The binder covered a surface of beta strands and flanking loops on a DUF6916 domain-containing protein from Pseudomonadota, where exposed hydrophobic side chains lay among polar groups and accessible backbone. All structures and binding effects described here were computed, and none was measured experimentally.

Target sequence: MTVPTHAALLAAIGQPFVLSTPDGRSVQARLAAAPDGIPMDETYVCYSAIFELPEGVRLPQEVFRITAPNGDAWDLLATPTRPEGVHAMMTAVMHCLRSPIPAEQAGEPHRIT

Starting minibinder, 75 residues: MTEEEAKAFFRKNHEKMQSKFHWGYLPGYELLSREMYIEDNKVVIDFIYRPKDDPDGEYEEIRQTYPLDEDEYIQ

Folding the sequences together gives this model.
């Protein structure tokens, strides 16, 4: 998967993820929320993952390797957004095609995933 | 670049952009402007945001870039 599913993020709220840079440095961050977003049109869905960094930790906007507790990992752009108390927050936004429309013919249907 | 041209670009490049693209949506923020253009062989998107709960707050400027030839980090 190129991005985590929204369902996977919702199921993992509260759990620790790892944000890694290409040079091998990493920071553990708690997934605080996975709110719905606003897609550009009805063929898409938009959602986000908001990660809480440890107190005193700040990160720039960058593409991070983000690893879930189960070992699944993705390369996601994460942007610093409004802090929560003493915690800097990093937000990744996903903008994906909505579930494919069921094909009426079985066989080799065109599917969007 | 027009809004329709920008949408067409995102549809064409969906696989490259779904993890690096937000159509001006950012949780807790109001999008004030979105500008897309080509510079130095890259597609550039400049966003300006304002926090929804602080209308007197400082604007946030976020820049994303996409190499025309490769899937690379955005800046």
């Amino acid at each position: 998967m190129t991005v985590p599913t929204h369902a996977a993020l919702l199921a993992a709220i509260g759990q620790p993820f790892v944000l890694s840079t290409p040079d091998g440095r990493s920071v553990q961050a708690r997934l605080a929320a996975a709110p719905d977003g606003i897609p550009m049109d009805e063929t898409y869905v938009c959602y986000s993952a908001i990660f809480e960094l440890p107190e005193g930790v700040r990160l720039p906007q960058e593409v991070f390797r983000i690893t879930a507790p189960n070992g699944d990992a993705w390369d996601l752009l994460a942007t610093p957004t409004r802090p929560e108390g003493v915690h800097a927050m990093m937000t990744a936004v996903m903008h994906c095609l909505r579930s494919p429309i069921p094909a009426e013919q079985a066989g080799e249907p065109h599917r969007i995933t | 670049m027009t809004e329709e041209e920008a949408k067409a670009f995102f549809r064409k490049n969906h696989e490259k952009m779904q993890s690096k693209f937000h159509w001006g949506y950012l949780p807790g923020y109001e999008l004030l402007s979105r500008e897309m253009y080509i510079e130095d062989n890259k597609v550039v998107i400049d966003f300006i945001y304002r926090p929804k709960d602080d209308p007197d707050g400082e604007y946030e400027e976020i820049r994303q870039t996409y190499p025309l030839d490769e899937d690379e980090y955005i800046q």

The binder's first helix lay against target Met40, Tyr44 and Leu97. The following loop crossed the target's strands, while the binder's sheet reached target Leu77, Thr79 and Arg82. Each step modified the working design, the best so far, and was compared with it.

## Step 1: Positions 19 and 64

Changing serine 19 to glycine and glutamine 64 to isoleucine gave a predicted gain, and both replacements were kept. In the binder loop, Gly19 gave up serine's contacts with target Asp75 and Leu76 but retained the backbone hydrogen bond to target Leu77. Ile64, on the binder's third strand, offered that leucine a more hydrophobic partner. Either replacement could have been responsible.

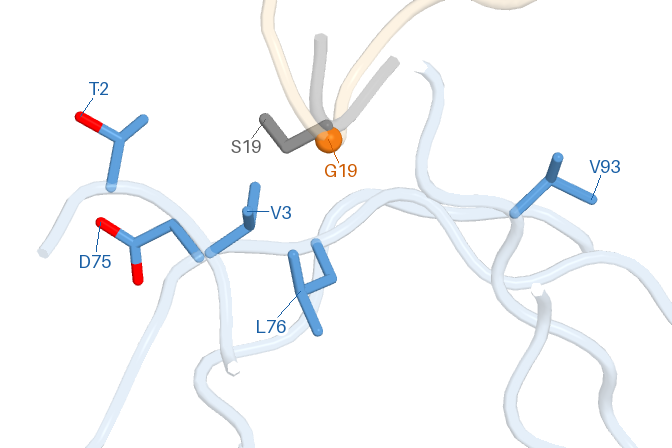
Serine 19 to glycine near target Asp75 and Leu76, with the old side chain gray, the new residue orange and target residues blue. In every panel, a dashed line is a polar contact in that particular model; a bond that most other predictions lack is treated as absent in the text.

## Step 2: Position 19

With glycine 19 to leucine, the design ranked lower. Leucine reached target Val3, but the backbone bond to target Leu77 disappeared. Glycine and serine had both allowed that bond, suggesting that a small residue fitted better.

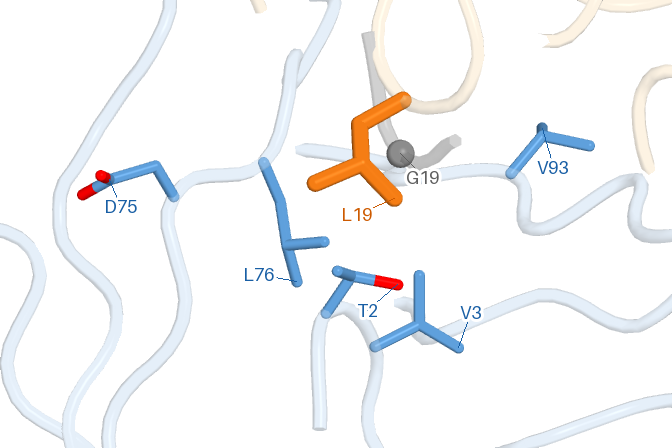
Glycine 19 to leucine near target Val3, Asp75 and Leu76.

## Step 3: Position 10

Phenylalanine 10 to tyrosine was predicted to be advantageous and entered the working design. This helix residue still touched target Met40 and His95, and now also met target Tyr44 and hydrogen-bonded to the histidine's backbone and side chain. The added hydroxyl probably supplied polar anchoring without sacrificing the ring's fit.

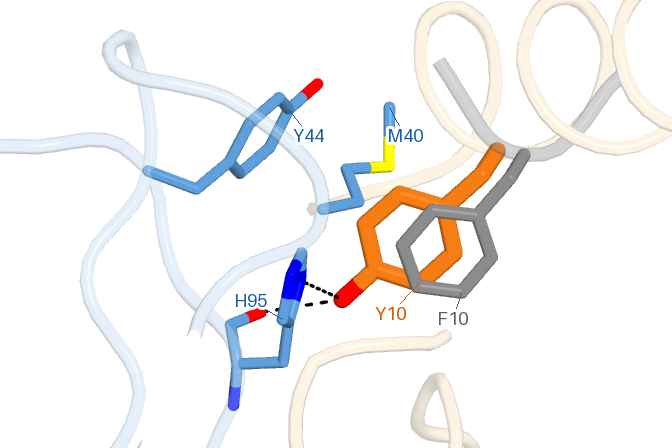
Phenylalanine 10 to tyrosine among target Met40, Tyr44 and His95.

## Step 4: Positions 15, 29 and 60

After glutamate 15 to alanine, tyrosine 29 to phenylalanine and glutamate 60 to aspartate, predicted affinity fell sharply. Phe29, on the binder's first strand, stayed against target Thr81 but lacked the hydroxyl to bond to the backbone of target Arg82. Neither glutamate had much target contact, making that bond a plausible, though unisolated, cause.

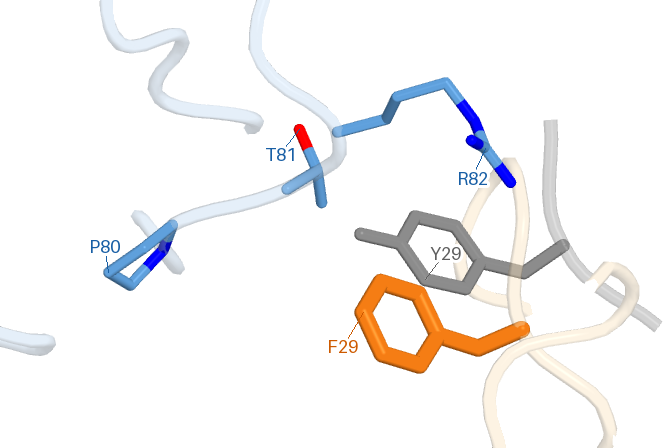
Tyrosine 29 to phenylalanine beside target Thr81 and Arg82.

## Step 5: Positions 19 and 64

Glycine 19 to serine with isoleucine 64 to glutamine produced a large predicted loss. This reversal of step 1 restored serine's contacts with target Asp75 and Leu76 and put a polar amide back against target Leu77. It supported the glycine and isoleucine pair, and showed that extra contacts need not improve a design.

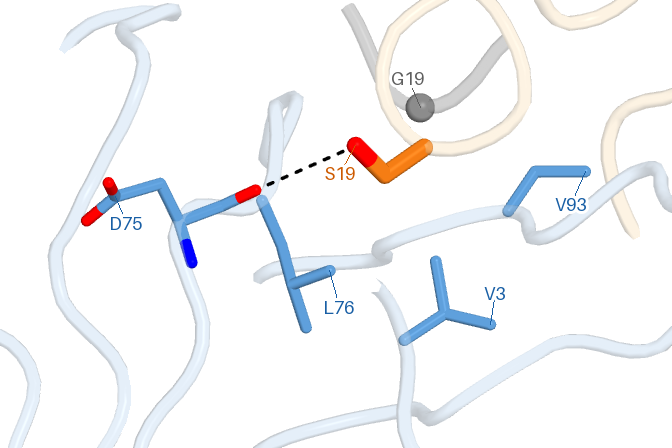
Glycine 19 to serine beside target Asp75 and Leu76.

## Step 6: Positions 10, 22 and 26

Together, tyrosine 10 to phenylalanine, histidine 22 to alanine and leucine 26 to lysine ranked far lower. Binder position 10 lost its hydrogen bonds to target His95. In the binder loop, Ala22 still touched target Val93, while Lys26 kept target Thr81 but lost Thr91. Undoing step 3 probably contributed, although the loop replacements may have too.

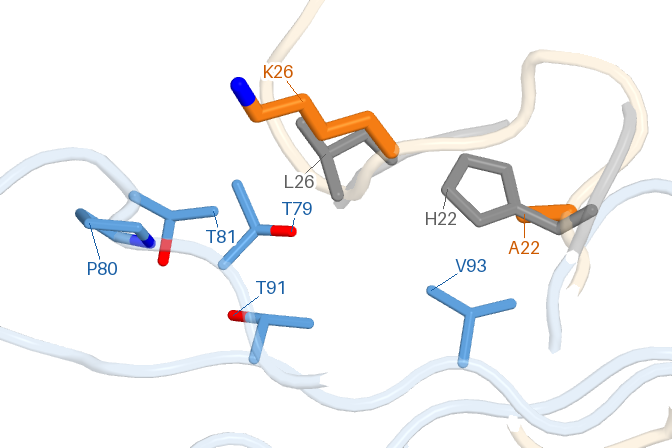
Leucine 26 to lysine and histidine 22 to alanine near target Thr81, Thr91 and Val93.

## Step 7: Positions 18 and 21

Glutamine 18 to valine with phenylalanine 21 to tyrosine was predicted to be damaging. In the binder loop, Val18 remained against target Val3 and Cys96, but hydrogen bonds to target Thr2 and the His95 backbone were lost. Binder position 21 only grazed the target with either ring.

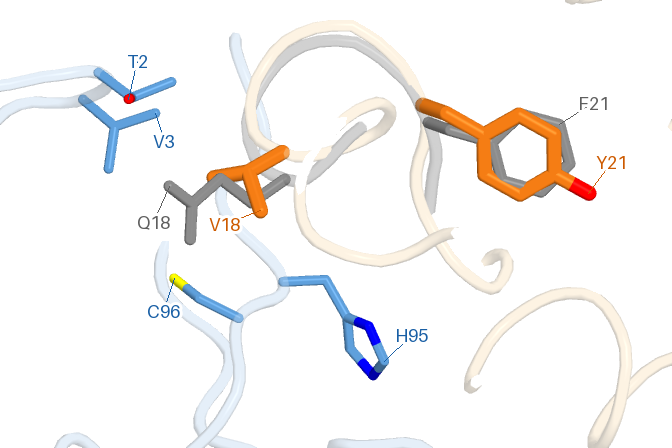
Glutamine 18 to valine and phenylalanine 21 to tyrosine near target Thr2, Val3, His95 and Cys96.

## Step 8: Positions 20, 23 and 29

Changing lysine 20 to tyrosine, tryptophan 23 to tyrosine and tyrosine 29 to isoleucine brought a steep predicted loss. Binder positions 20 and 29 lost steady target contact, and the smaller ring at 23 reached target Met40 but no longer His95. The backbone bond from binder Gly19 to target Leu77 also vanished, leaving several possible causes.

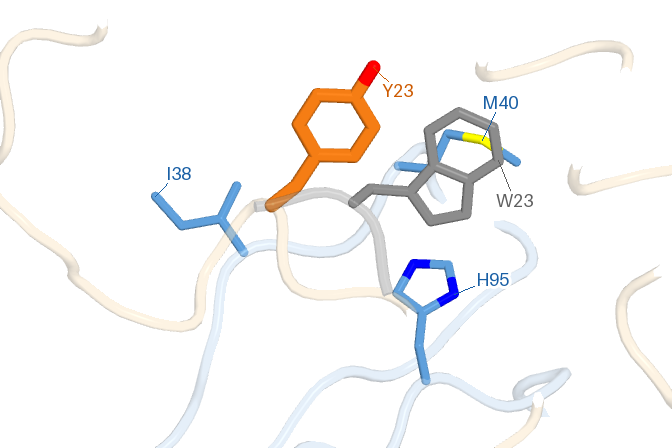
Tryptophan 23 to tyrosine among target Ile38, Met40 and His95.

## Step 9: Positions 10 and 53

With tyrosine 10 to arginine and aspartate 53 to asparagine, predicted affinity fell substantially. Arginine kept target Met40 and the bond to the His95 backbone, but lost the ring's other contacts. Neutralizing binder loop residue 53 removed its salt bridge to target Arg82. Both losses could have mattered.

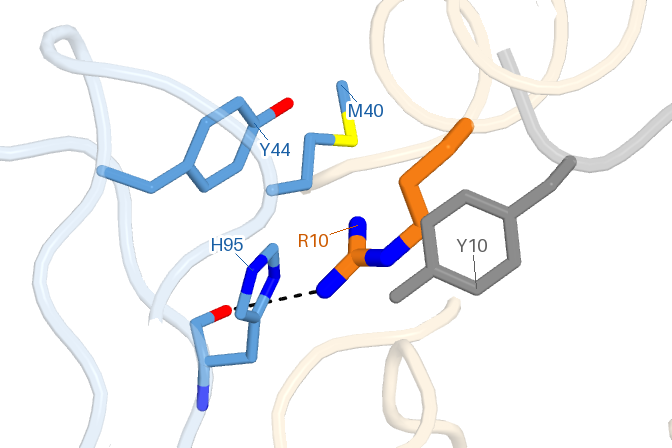
Tyrosine 10 to arginine among target Met40, Tyr44 and His95.

## Step 10: Positions 18, 21 and 59

The combination of glutamine 18 to lysine, phenylalanine 21 to leucine and tyrosine 59 to proline ranked higher and became the working design. Binder Lys18 lay against target Val3 and Cys96 without glutamine's hydrogen bonds, so their loss in step 7 was not necessarily the problem. Leucine only brushed target Val93, and proline, in another loop, made no steady contact. Binder His14 gained contact with target Cys96, while binder Arg11 lost its salt bridge to target Asp41. These contacts did not clearly explain the gain.

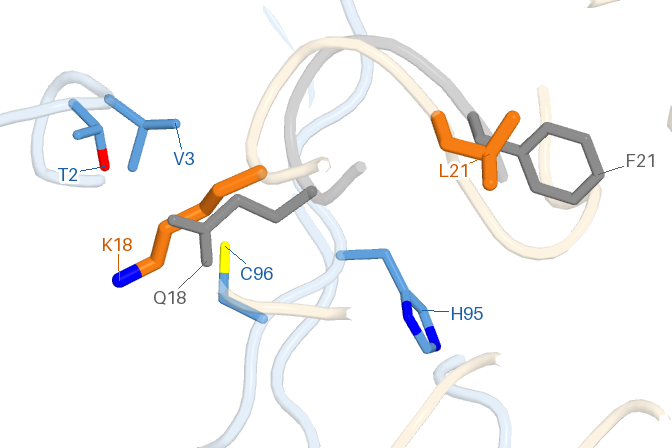
Glutamine 18 to lysine and phenylalanine 21 to leucine near target Val3, His95 and Cys96.

## Step 11: Position 26

Leucine 26 to alanine was predicted to be severely damaging. Leucine had rested on target Thr81 and Thr91, whereas alanine met target Ile38 as the binder shifted. Neighboring binder Tyr25 also left target Gly37 and Ile38. Leucine's bulk apparently helped seat the loop.

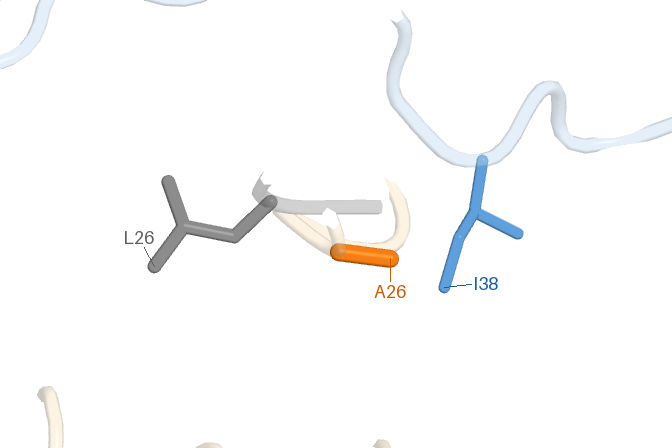
Leucine 26 to alanine near target Ile38, with the old binder overlaid on the new pose.

## Step 12: Positions 14, 20 and 64

Histidine 14 to aspartate, lysine 20 to tryptophan and isoleucine 64 to glutamate together ranked much lower. On the binder helix, Asp14 traded histidine's bonds to the backbone of target His95 and Leu97 for one to target Tyr44. Tryptophan touched target Val63 and Leu77, but glutamate lost contact with that leucine, consistent with a charge being ill suited to a hydrophobic partner.

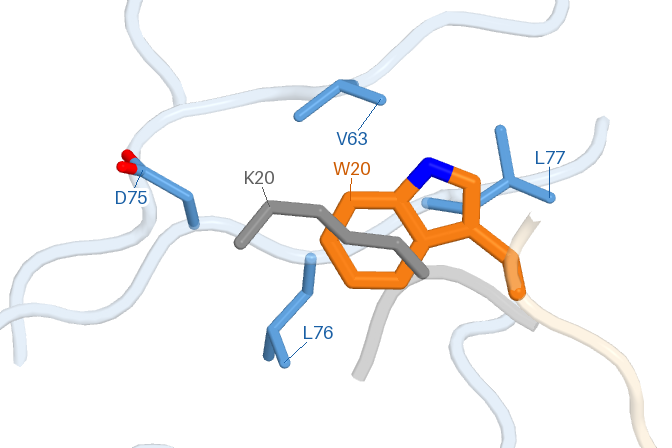
Lysine 20 to tryptophan near target Val63, Asp75 and Leu77.

## Step 13: Positions 11, 29 and 63

Following arginine 11 to methionine, tyrosine 29 to leucine and arginine 63 to alanine, predicted affinity fell. Binder helix position 11 exchanged a hydrogen bond to target Thr43 for contact with Tyr44. Alanine preserved the bond to target Gln61, which used the binder's backbone. Binder Leu29 lost target Thr81 and Arg82, perhaps the costliest change.

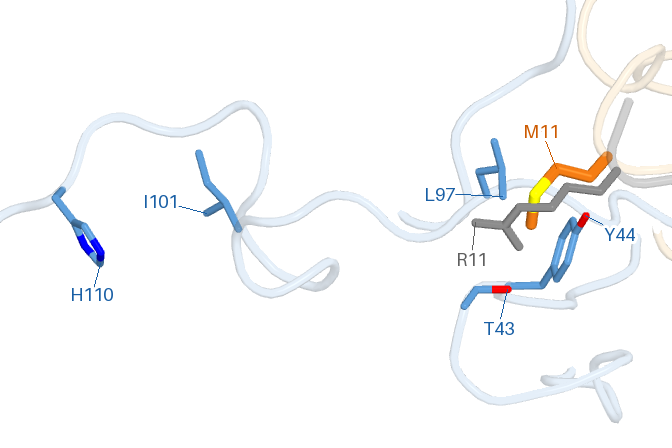
Arginine 11 to methionine near target Thr43 and Tyr44.

## Step 14: Positions 26 and 64

Pairing leucine 26 to lysine with isoleucine 64 to leucine caused a large predicted loss. Lysine again failed to touch target Thr91. Binder Leu64 still met target Leu77, although binder Ile62 lost target Thr79. The charge at 26 seemed the likelier cause, but it was never tested alone.

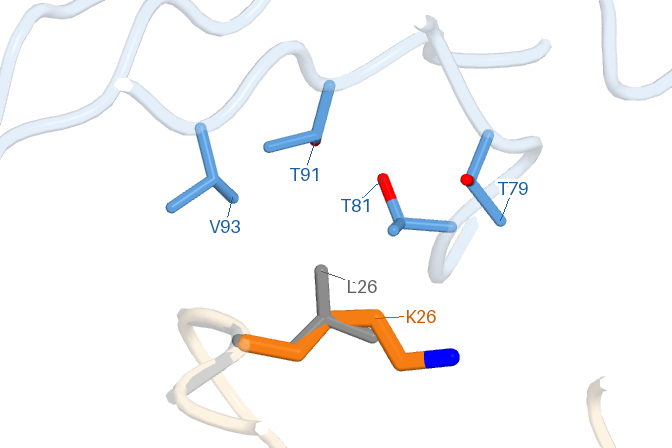
Leucine 26 to lysine near target Thr81 and Thr91.

## Step 15: Position 14

With histidine 14 to methionine alone, the design ranked far lower. Methionine touched target Cys96 but could not reproduce histidine's hydrogen bonds to the backbone of target His95 and Leu97. Binder Lys18 also lost its contacts. This site appeared to need the polar ring more than hydrophobic bulk.

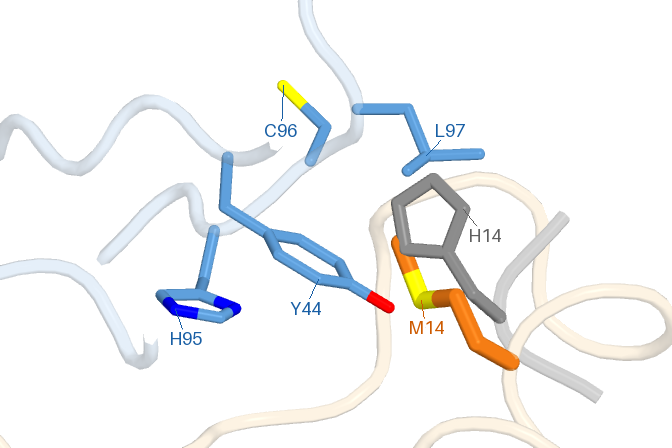
Histidine 14 to methionine beside target His95, Cys96 and Leu97.

## Step 16: Position 54

Aspartate 54 to serine was predicted to be tolerated, leaving the ranking essentially unchanged, and was not adopted. This binder loop position went from grazing target Arg82 to hydrogen-bonding with it. A peripheral bond may have added little because water could compete for it.

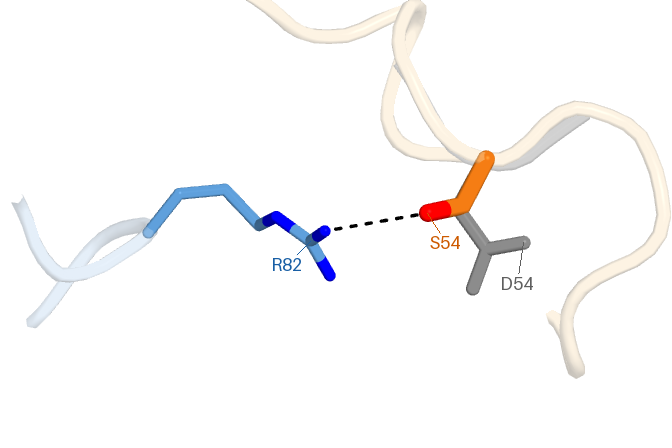
Aspartate 54 to serine beside target Arg82.

## Step 17: Position 10

On changing tyrosine 10 to serine, predicted affinity fell steeply. Serine only skimmed target Met40 and Tyr44 and made no bond to His95. A hydroxyl was apparently of little use without the ring to fill the space and position it.

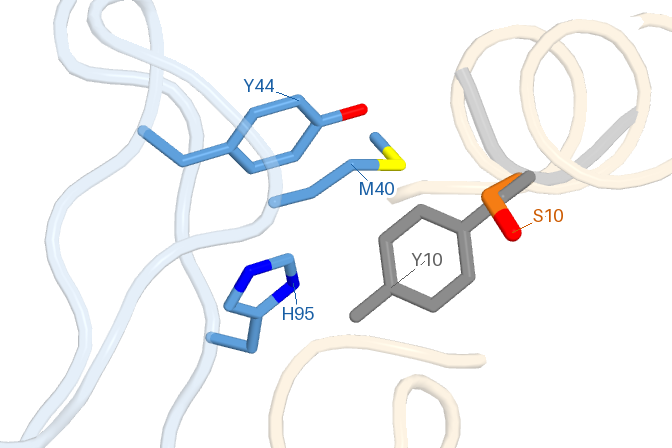
Tyrosine 10 to serine among target Met40, Tyr44 and His95.

## Step 18: Positions 7, 10 and 14

Lysine 7 to methionine, tyrosine 10 to asparagine and histidine 14 to leucine were jointly predicted to be highly damaging. Binder positions 7 and 10 lost steady contact, and leucine met only target Tyr44. The binder shifted and lost its backbone bond to target Leu77, as might be expected if the helix had anchored it.

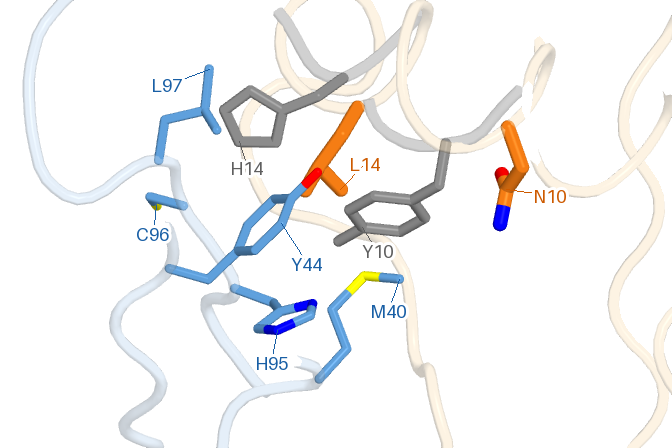
Histidine 14 to leucine and tyrosine 10 to asparagine near target Met40, Tyr44, His95 and Leu97.

## The resulting design

The best design came from step 10 and ranked far higher than the start. It carried Gly19 and Ile64 from step 1, Tyr10 from step 3, and Lys18, Leu21 and Pro59 from step 10. Its interface was predicted with confidence.

Final sequence: MTEEEAKAFYRKNHEKMKGKLHWGYLPGYELLSREMYIEDNKVVIDFIYRPKDDPDGEPEEIRITYPLDEDEYIQ

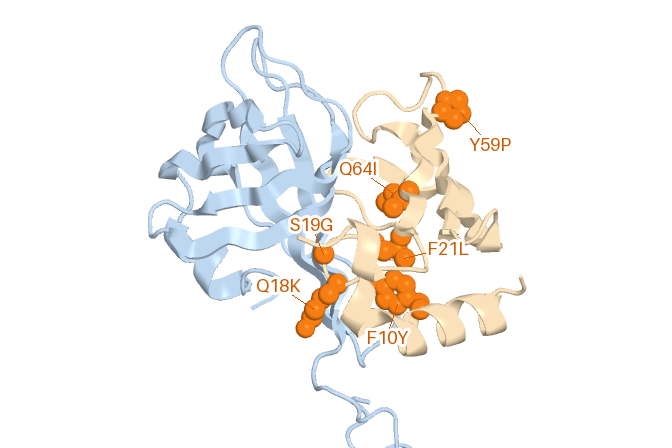
The final complex, with the target pale blue, the binder pale orange and side chains that differ from the start as orange spheres.

## What the predictions favored

The clearest preferences came from single replacements. The predictions favored binder Tyr10 against target Met40, Tyr44 and His95, binder His14 bonded to the backbone of target His95 and Leu97, and the hydrophobic bulk of binder Leu26 on target Thr81 and Thr91. They also favored a small residue at binder position 19, preserving the backbone bond to target Leu77.

Combined replacements gave weaker support to hydrophobic binder Ile64 against target Leu77, a large ring at binder position 23, and binder Tyr29 and acidic Asp53 around target Arg82. The predictions argued against removing the ring or hydroxyl at binder position 10, making 14 nonpolar, adding bulk at 19 or shrinking 26, and, less certainly, against placing a charge at 26 or 64.